Designing an antibody Fv against a Massilia DUF3168 protein

The target is a DUF3168 domain-containing protein from Massilia: MSTLIIRALLAGAADLGVPDSQILSGAPQATPAALPALYVAELDCVPEPGAGTRGDAALVTARVQVTAVSTGYDQTKTLLASVRRACNLQSGRIAGLDVVSVVREQTGPDVTDDAGAFRQSLDFGVTYYEAD

The starting Fv, numbered sequentially along each chain: VH: QVQLVQSGAEVKKPGESVKVSCKASGYTDTDYFIHWVRQAPGQGLEWMGWIVIYFGLTQYNEKFKGRVTITADKSTSTAYMELSSLRSEDTAVYYCARGLGSLQYWGQGTTVTVSS VL: DIQMTQSPSSLSASVGDRVTITCKASQNINSRLAWYQQKPGKAPKLLISSASNLQSGVPSRFSGSGSGTDFTLTISSLQPEDFATYFCQQHSGDTLTFGQGTKVEIK

Predicted structure:
Amino acid sequence: MSTLIIRALLAGAADLGVPDSQILSGAPQATPAALPALYVAELDCVPEPGAGTRGDAALVTARVQVTAVSTGYDQTKTLLASVRRACNLQSGRIAGLDVVSVVREQTGPDVTDDAGAFRQSLDFGVTYYEAD
Amino acid sequence: QVQLVQSGAEVKKPGESVKVSCKASGYTDTDYFIHWVRQAPGQGLEWMGWIVIYFGLTQYNEKFKGRVTITADKSTSTAYMELSSLRSEDTAVYYCARGLGSLQYWGQGTTVTVSS
Amino acid sequence: DIQMTQSPSSLSASVGDRVTITCKASQNINSRLAWYQQKPGKAPKLLISSASNLQSGVPSRFSGSGSGTDFTLTISSLQPEDFATYFCQQHSGDTLTFGQGTKVEIK
């Protein structure tokens, strides 16, 4: 569910320059046919200690990684800056879920893959009520 | 490649219910919204609601006041829209569509005719 | 509910004309707006997401602009295949709302 929250935020970002069809789920394994692209993966998800429930939903924090893949180094940096602006410090009703916070965490290293595409990731802590 | 295949045309009488299916294929993930949108003859598009198939999370257009129920069968990647207490003004083409907010992929549409 | 008002309801144009369609939201939707093309008997086709993001495979003569409440779809040089009905759609918050449509007809 956490990847829905991040992908919904990205889909509303005008300065991103990435069509919704190129905002993908999971970790990138091969260079996608259409660039630039964003991959959104959940790295982990844990319950918040001492938090109660809200109906059938439990408060959880997920670590979500967004990986930008593009043909240019500067384009990759521009994409991640737009990803940060779209997602960081967001809260409220997102993707039909009650989101307490989305907080930027670490930025991954610069990477060039075997096809010559530039890649870099940005992580977010996503705290929200997850239904069973 | 994403494909959405809908069930065939329906002819119904006022007061009956209709259930339209939308089978999704060609995708790799559980986290897309399946939307239901209808279009009466010569009219615009009207959003009815959405579901996330694998989580059962739903949202509805309040206009339908509980007449619409959207469900899913996770094992077949199929969404369903059921509209009850049908009226003649419910005659329309019913589409399913997939997207995060903008609707990238559309089914072929299902014509539902409500006549006495 | 967020209402979406398109202008004009219809227009007549010739091949090669510049066509402009506007869409106005009843409240701020930031850039959470999409544009669709629909031909008779077919499902709508997504042209533009997020107010200005051109979809893959859509000709570059299509462009979108605006944010907040006022949005524009422009066809820079109308082609024969562009005669269709165009819809805007917002996705701010939990629900979706379509504009009433704009029919682009051959003059």

Every structure here is a computed model, and every binding outcome is a prediction rather than a measurement.

Design 1. We begin with heavy D31E/G101Y/S102G. Heavy D31 hydrogen-bonds to target T3 and S25 and forms a salt bridge with target R7. Heavy G101 grazes target D20, to which heavy S102 hydrogen-bonds. The variant shows much poorer predicted binding than the start, which remains the running best. The model cannot place it reliably. Disturbing two polar anchors while adding a bulky ring may be too much.

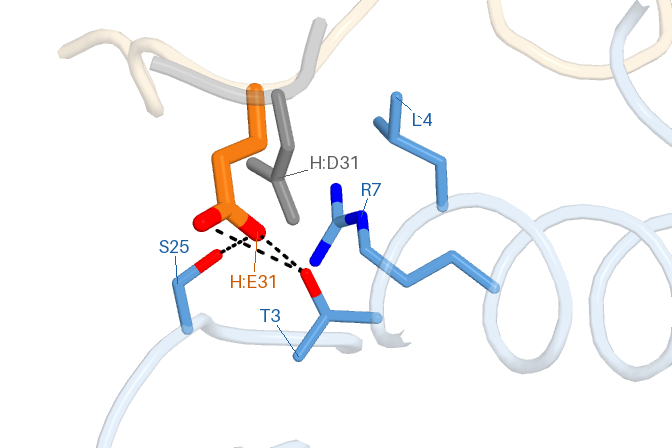
Heavy D31E beside target T3, R7 and S25, with the old side chain gray, the new one orange and target residues blue. Here and below, any dashes link polar atoms that lie close in one sampled model; the discussion ignores those that don't recur across predictions.

Design 2. Next come heavy F33P and light S31Y. The phenylalanine rests against target L4 and A95, the serine against target A14. Modeled against the target, this variant suffers a large loss in affinity. Its position is uncertain. Proline removes an aromatic surface and constrains the backbone, which makes it a plausible cause, though neither mutation is tested alone.

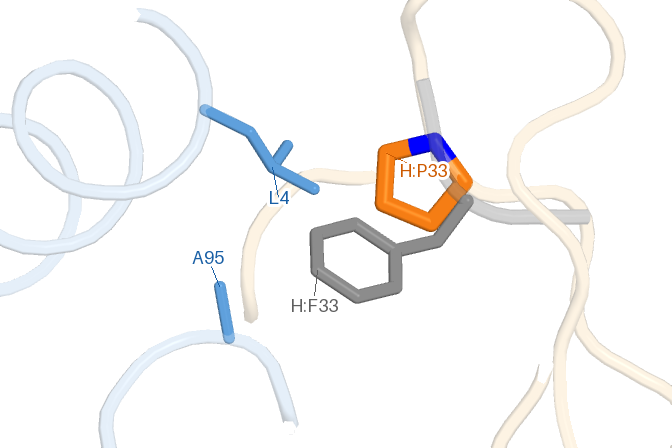
Heavy F33P beside target L4 and A95.

Design 3. Light S31Q/R32K changes two neighbors in CDR-L1. Light S31 touches target A14, while light R32 lies against target G12 and hydrogen-bonds to the backbone of target A8. The predicted interaction loses considerable strength against the running best. No dependable arrangement emerges. Lysine keeps the charge, so arginine's shape and bonding geometry may matter, but the glutamine could also be responsible.

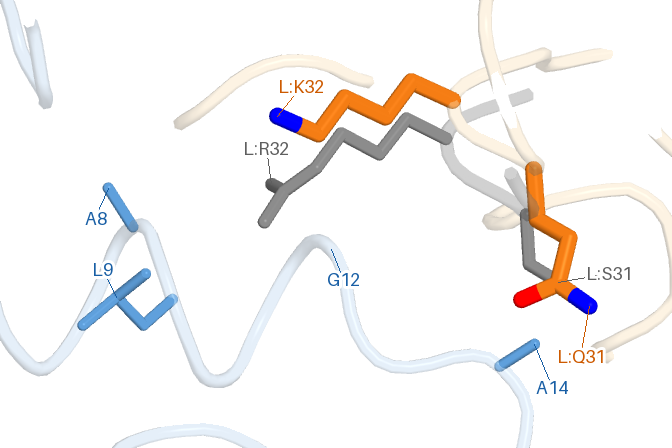
Light S31Q/R32K beside target A8, G12 and A14.

Design 4. Now we combine heavy D29Q with light H91S/D94Y. Heavy D29 hydrogen-bonds to target S25, light H91 brushes target A11 and G12, and light D94 forms a salt bridge with target R93. These mutations leave the binder's predicted hold much looser than that of the running best. The new contacts are unclear, but removing two negative charges near target arginines could be costly.

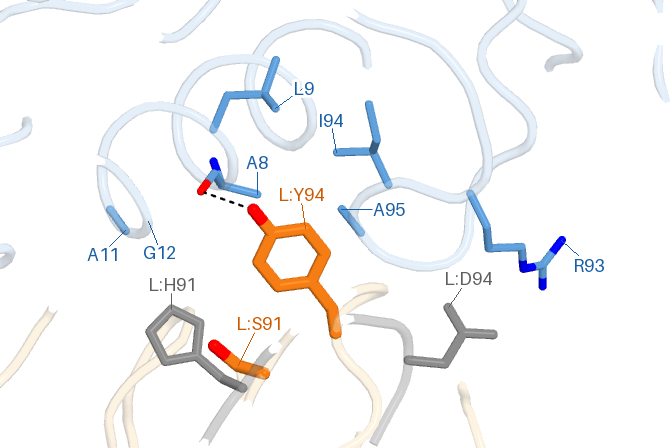
Light H91S/D94Y beside target A11, G12 and R93.

Design 5. Take heavy W50F with light S31G. The CDR-H2 tryptophan covers target A95 and G96, and the serine meets target A14. The variant shows far poorer computed binding, and its placement is unreliable. A smaller ring may cover this target loop less well, and glycine gives up the side chain next to target A14.

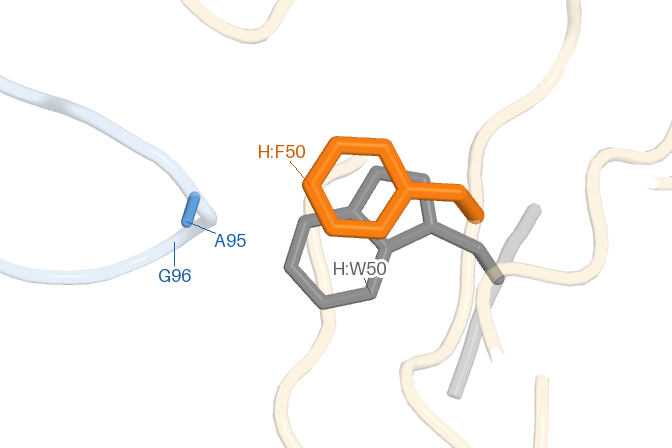
Heavy W50F beside target A95 and G96.

Design 6. Heavy D29S/V52I changes the aspartate bonded to target S25 and the valine touching target L4. Set against the target, the variant gives a predicted loss in affinity, clear but smaller than the earlier ones. With its geometry uncertain, we can only suggest that serine lacks the aspartate's reach and charge, or that isoleucine crowds the target helix.

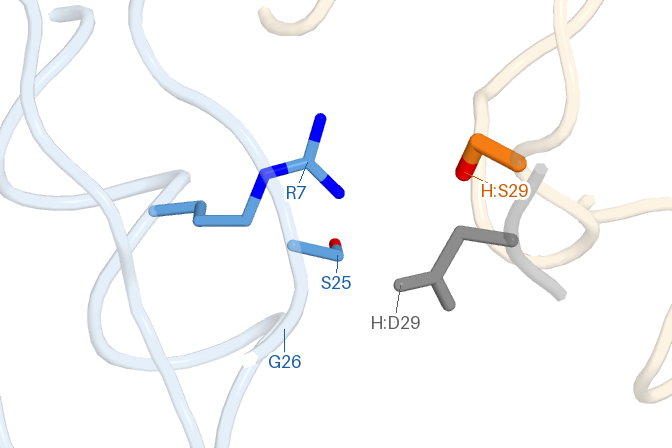
Heavy D29S beside target R7, S25 and G26.

Design 7. In light S31D/L54I, the original serine contacts target A14, and the CDR-L2 leucine only just reaches target P19. The modeled interaction is much weaker than that of the running best and has no trustworthy orientation. A negative charge may be unwelcome beside nonpolar target A14 and acidic target D15, although the isoleucine cannot be excluded.

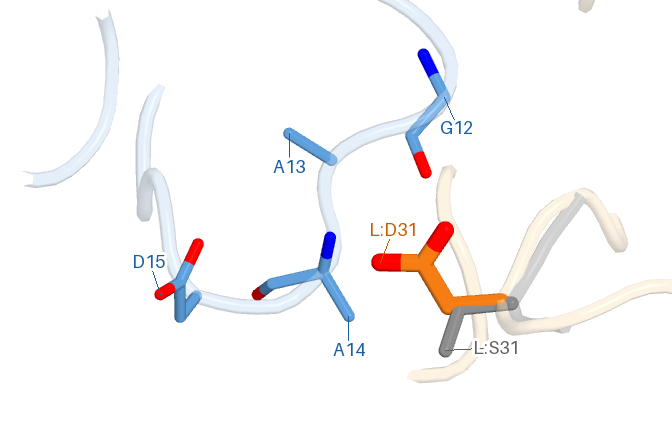
Light S31D, laid onto the earlier design's pose, beside target G12, A13, A14 and D15.

Design 8. Heavy W50L/F55Y alters two CDR-H2 rings, the tryptophan over target A95 and G96 and the phenylalanine against target M1. The pair leaves the predicted hold far looser, with no convincing fit. Both designs that shrink heavy W50 fare badly, suggesting that its broad ring matters, though each carries a second mutation.

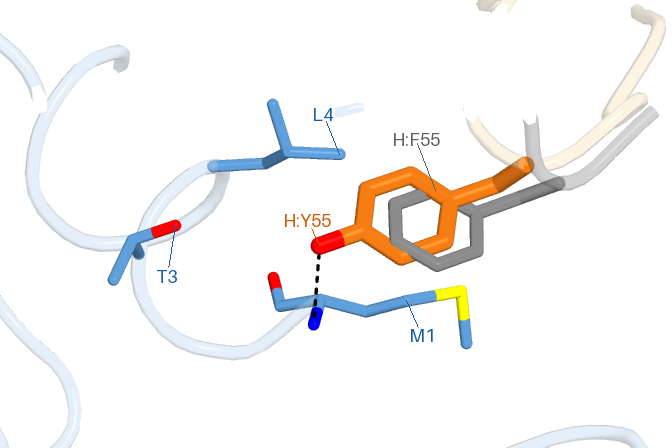
Heavy F55Y beside target M1, T3 and L4.

Design 9. Heavy L100V/Q104N shortens two CDR-H3 side chains. The leucine sits against R7 and A11 in the target helix, the glutamine against target S21. The variant shows much better predicted binding and becomes the running best. Heavy V100 now touches target R7 and A8, and heavy N104 meets target D20, whose hydrogen bond passes from heavy S102 to light S49. Heavy D29 shifts its bond to the backbone of target S25, and heavy D31 loses its salt bridge to target R7. Shorter side chains of similar chemistry may let the surfaces settle together, but the credit belongs to the pair.

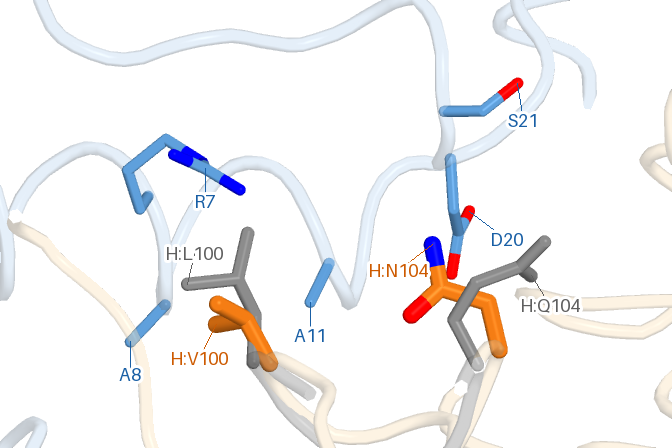
Heavy L100V/Q104N beside target R7, A8, A11, D20 and S21.

Design 10. On that background comes light S31G/R32Y/D94G. Light S31 meets target A14, and light R32 engages target A8 and G12. Light D94 pairs with target R93 and bonds to the backbone of target G96. Modeled against the target, the variant takes a large loss in affinity. It cannot be placed with confidence, perhaps because the light chain gives up two charged anchors at once.

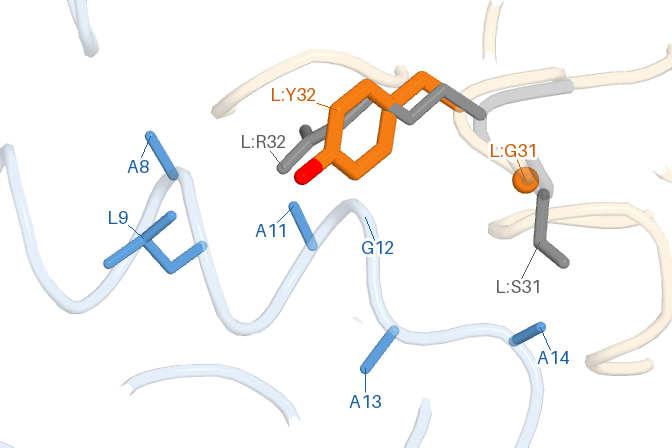
Light S31G/R32Y beside target A8, G12 and A14.

Design 11. Consider heavy D29G/L57Y. In the running best, the aspartate forms a salt bridge with target R7 and bonds to the backbone of target S25. The leucine lies against target G96 and L97. The computed interaction loses much of its strength, and its contacts are unresolved. Glycine cannot replace the carboxylate, and tyrosine may be too large for the leucine's place.

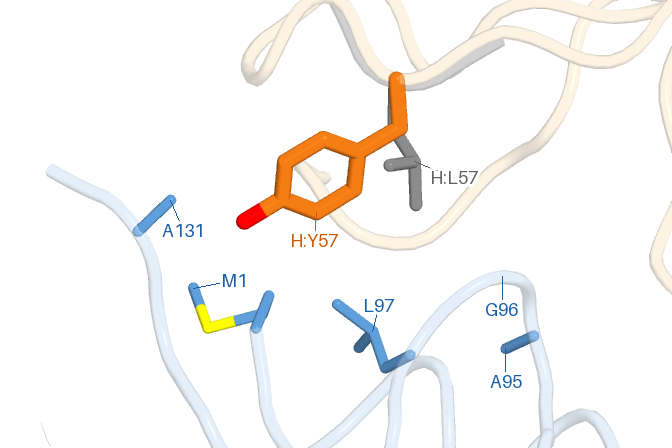
Heavy L57Y beside target G96 and L97.

Design 12. Light S31Y/G93N changes the serine next to target A14 and a CDR-L3 glycine with no consistent target contact. The mutations leave the predicted hold tighter, and both join the running best. Light Y31 still touches target A14. New hydrogen bonds link light S50 and D94 to the backbones of target A13 and A95, respectively, and light Q55 to target D20. The salt bridge from light D94 to target R93 disappears. The ring may offer target A14 more surface, while the asparagine could act through loop shape. Since light S31Y also appears in design 2, suspicion there falls more heavily on the proline.

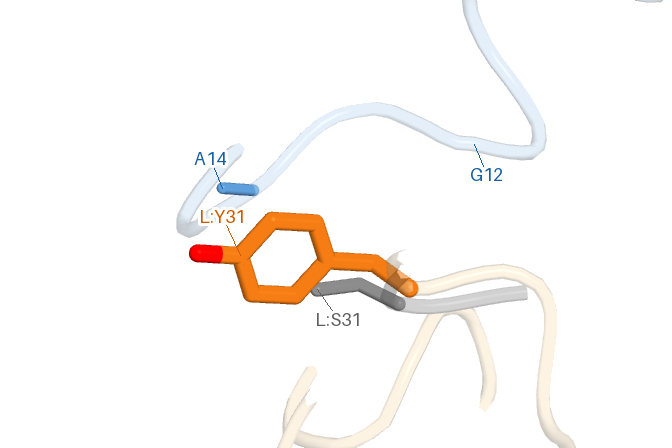
Light S31Y beside target G12 and A14.

Design 13. In heavy T28S/V52L, the original threonine makes no lasting target contact, while the valine touches target L4. The variant shows far poorer predicted binding than the running best, with no reliable geometry. Together with the isoleucine of design 6, this suggests little room for an extra carbon at heavy 52, though neither design isolates that change.

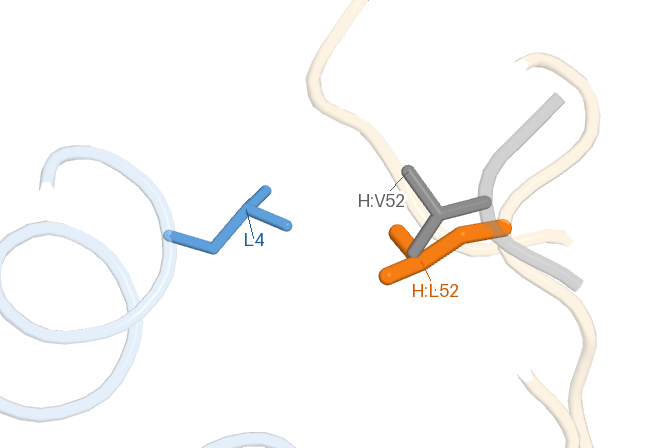
Heavy V52L beside target L4.

Design 14. Heavy D31H/F33Y comes with light S56Y. The aspartate hydrogen-bonds to target T3 and S25, the phenylalanine meets target L4, and the serine touches target P19. Set against the target, the variant gives a large predicted loss in affinity. Its arrangement is doubtful. As in design 1, replacing heavy D31 may disrupt closely spaced hydrogen bonds, although either tyrosine could also crowd the interface.

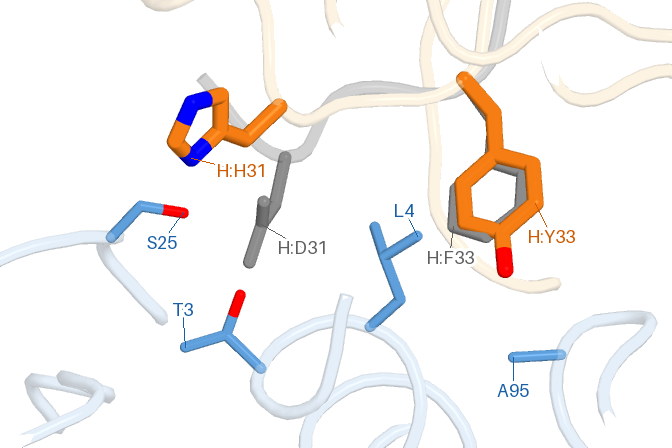
Heavy D31H/F33Y beside target T3, L4, S25 and A95.

Design 15. Here heavy F55Y accompanies light S92Y/L96Y. The phenylalanine contacts target M1 and L4, and neither CDR-L3 residue consistently reaches the target. The predicted interaction gains strength over the running best, and all three mutations are kept. Heavy Y55 stays against target M1 and hydrogen-bonds to its backbone. Heavy D31 and Y32 now lie against target R7, with heavy Y32 also bonding to it. Heavy D29 loses its salt bridge, and heavy D31 its contact with target L4. The hydroxyl of heavy Y55 plausibly helps, which points toward heavy W50L as the trouble in design 8. The two new light-chain tyrosines do not regularly touch the target, so contacts do not explain any part they play.

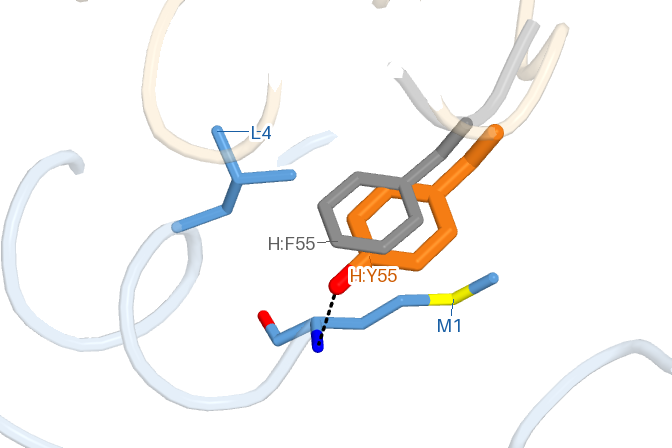
Heavy F55Y beside target M1 and L4.

The overall best is design 15, carrying heavy F55Y/L100V/Q104N and light S31Y/S92Y/G93N/L96Y. Its interface is modeled with confidence, and it is predicted to bind far better than the start.

Its sequence: VH: QVQLVQSGAEVKKPGESVKVSCKASGYTDTDYFIHWVRQAPGQGLEWMGWIVIYYGLTQYNEKFKGRVTITADKSTSTAYMELSSLRSEDTAVYYCARGVGSLNYWGQGTTVTVSS VL: DIQMTQSPSSLSASVGDRVTITCKASQNINYRLAWYQQKPGKAPKLLISSASNLQSGVPSRFSGSGSGTDFTLTISSLQPEDFATYFCQQHYNDTYTFGQGTKVEIK

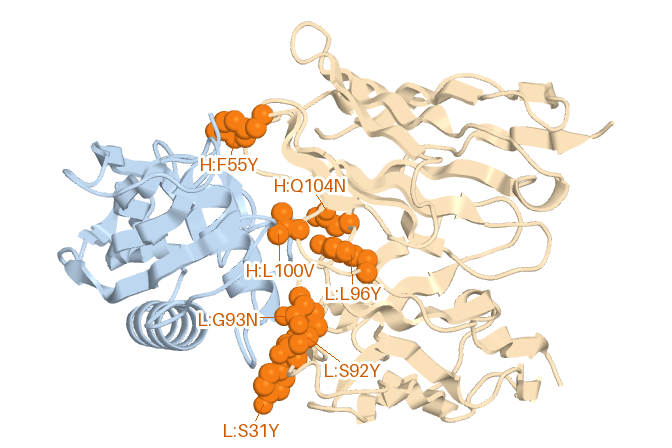
The final complex, with the target pale blue, the binder pale orange and side chains that differ from the start as orange spheres.

So what does this target want? The mutations always come in groups, so preferences at single positions are inferences. Along the target helix, the predictions favor closely fitting nonpolar side chains: heavy F33 and V52 against target L4, and a compact heavy V100 against target R7 and A8. On the loop from target A95 to L97, they favor the broad ring of heavy W50 and a leucine at heavy 57.

Around these, they favor polar groups that can hydrogen-bond. Heavy D31 serves target T3 and S25, heavy Y32 serves target R7, and light R32, S50 and D94 reach the target backbone. Target D20 is met by small polar residues, heavy N104 and light S49. Tyrosine appears to suit heavy 55, beside target M1, and light 31, beside target A14.

The predictions argue against shrinking heavy W50, enlarging heavy V52 or L57, and replacing heavy D29, D31 or F33 or light R32 or D94. Glycine, glutamine and aspartate at light 31 also occur only in designs predicted to bind more weakly. Individual salt bridges can go as predicted binding improves, so what the predictions favor most consistently is a snug fit supported by hydrogen bonds to the target backbone.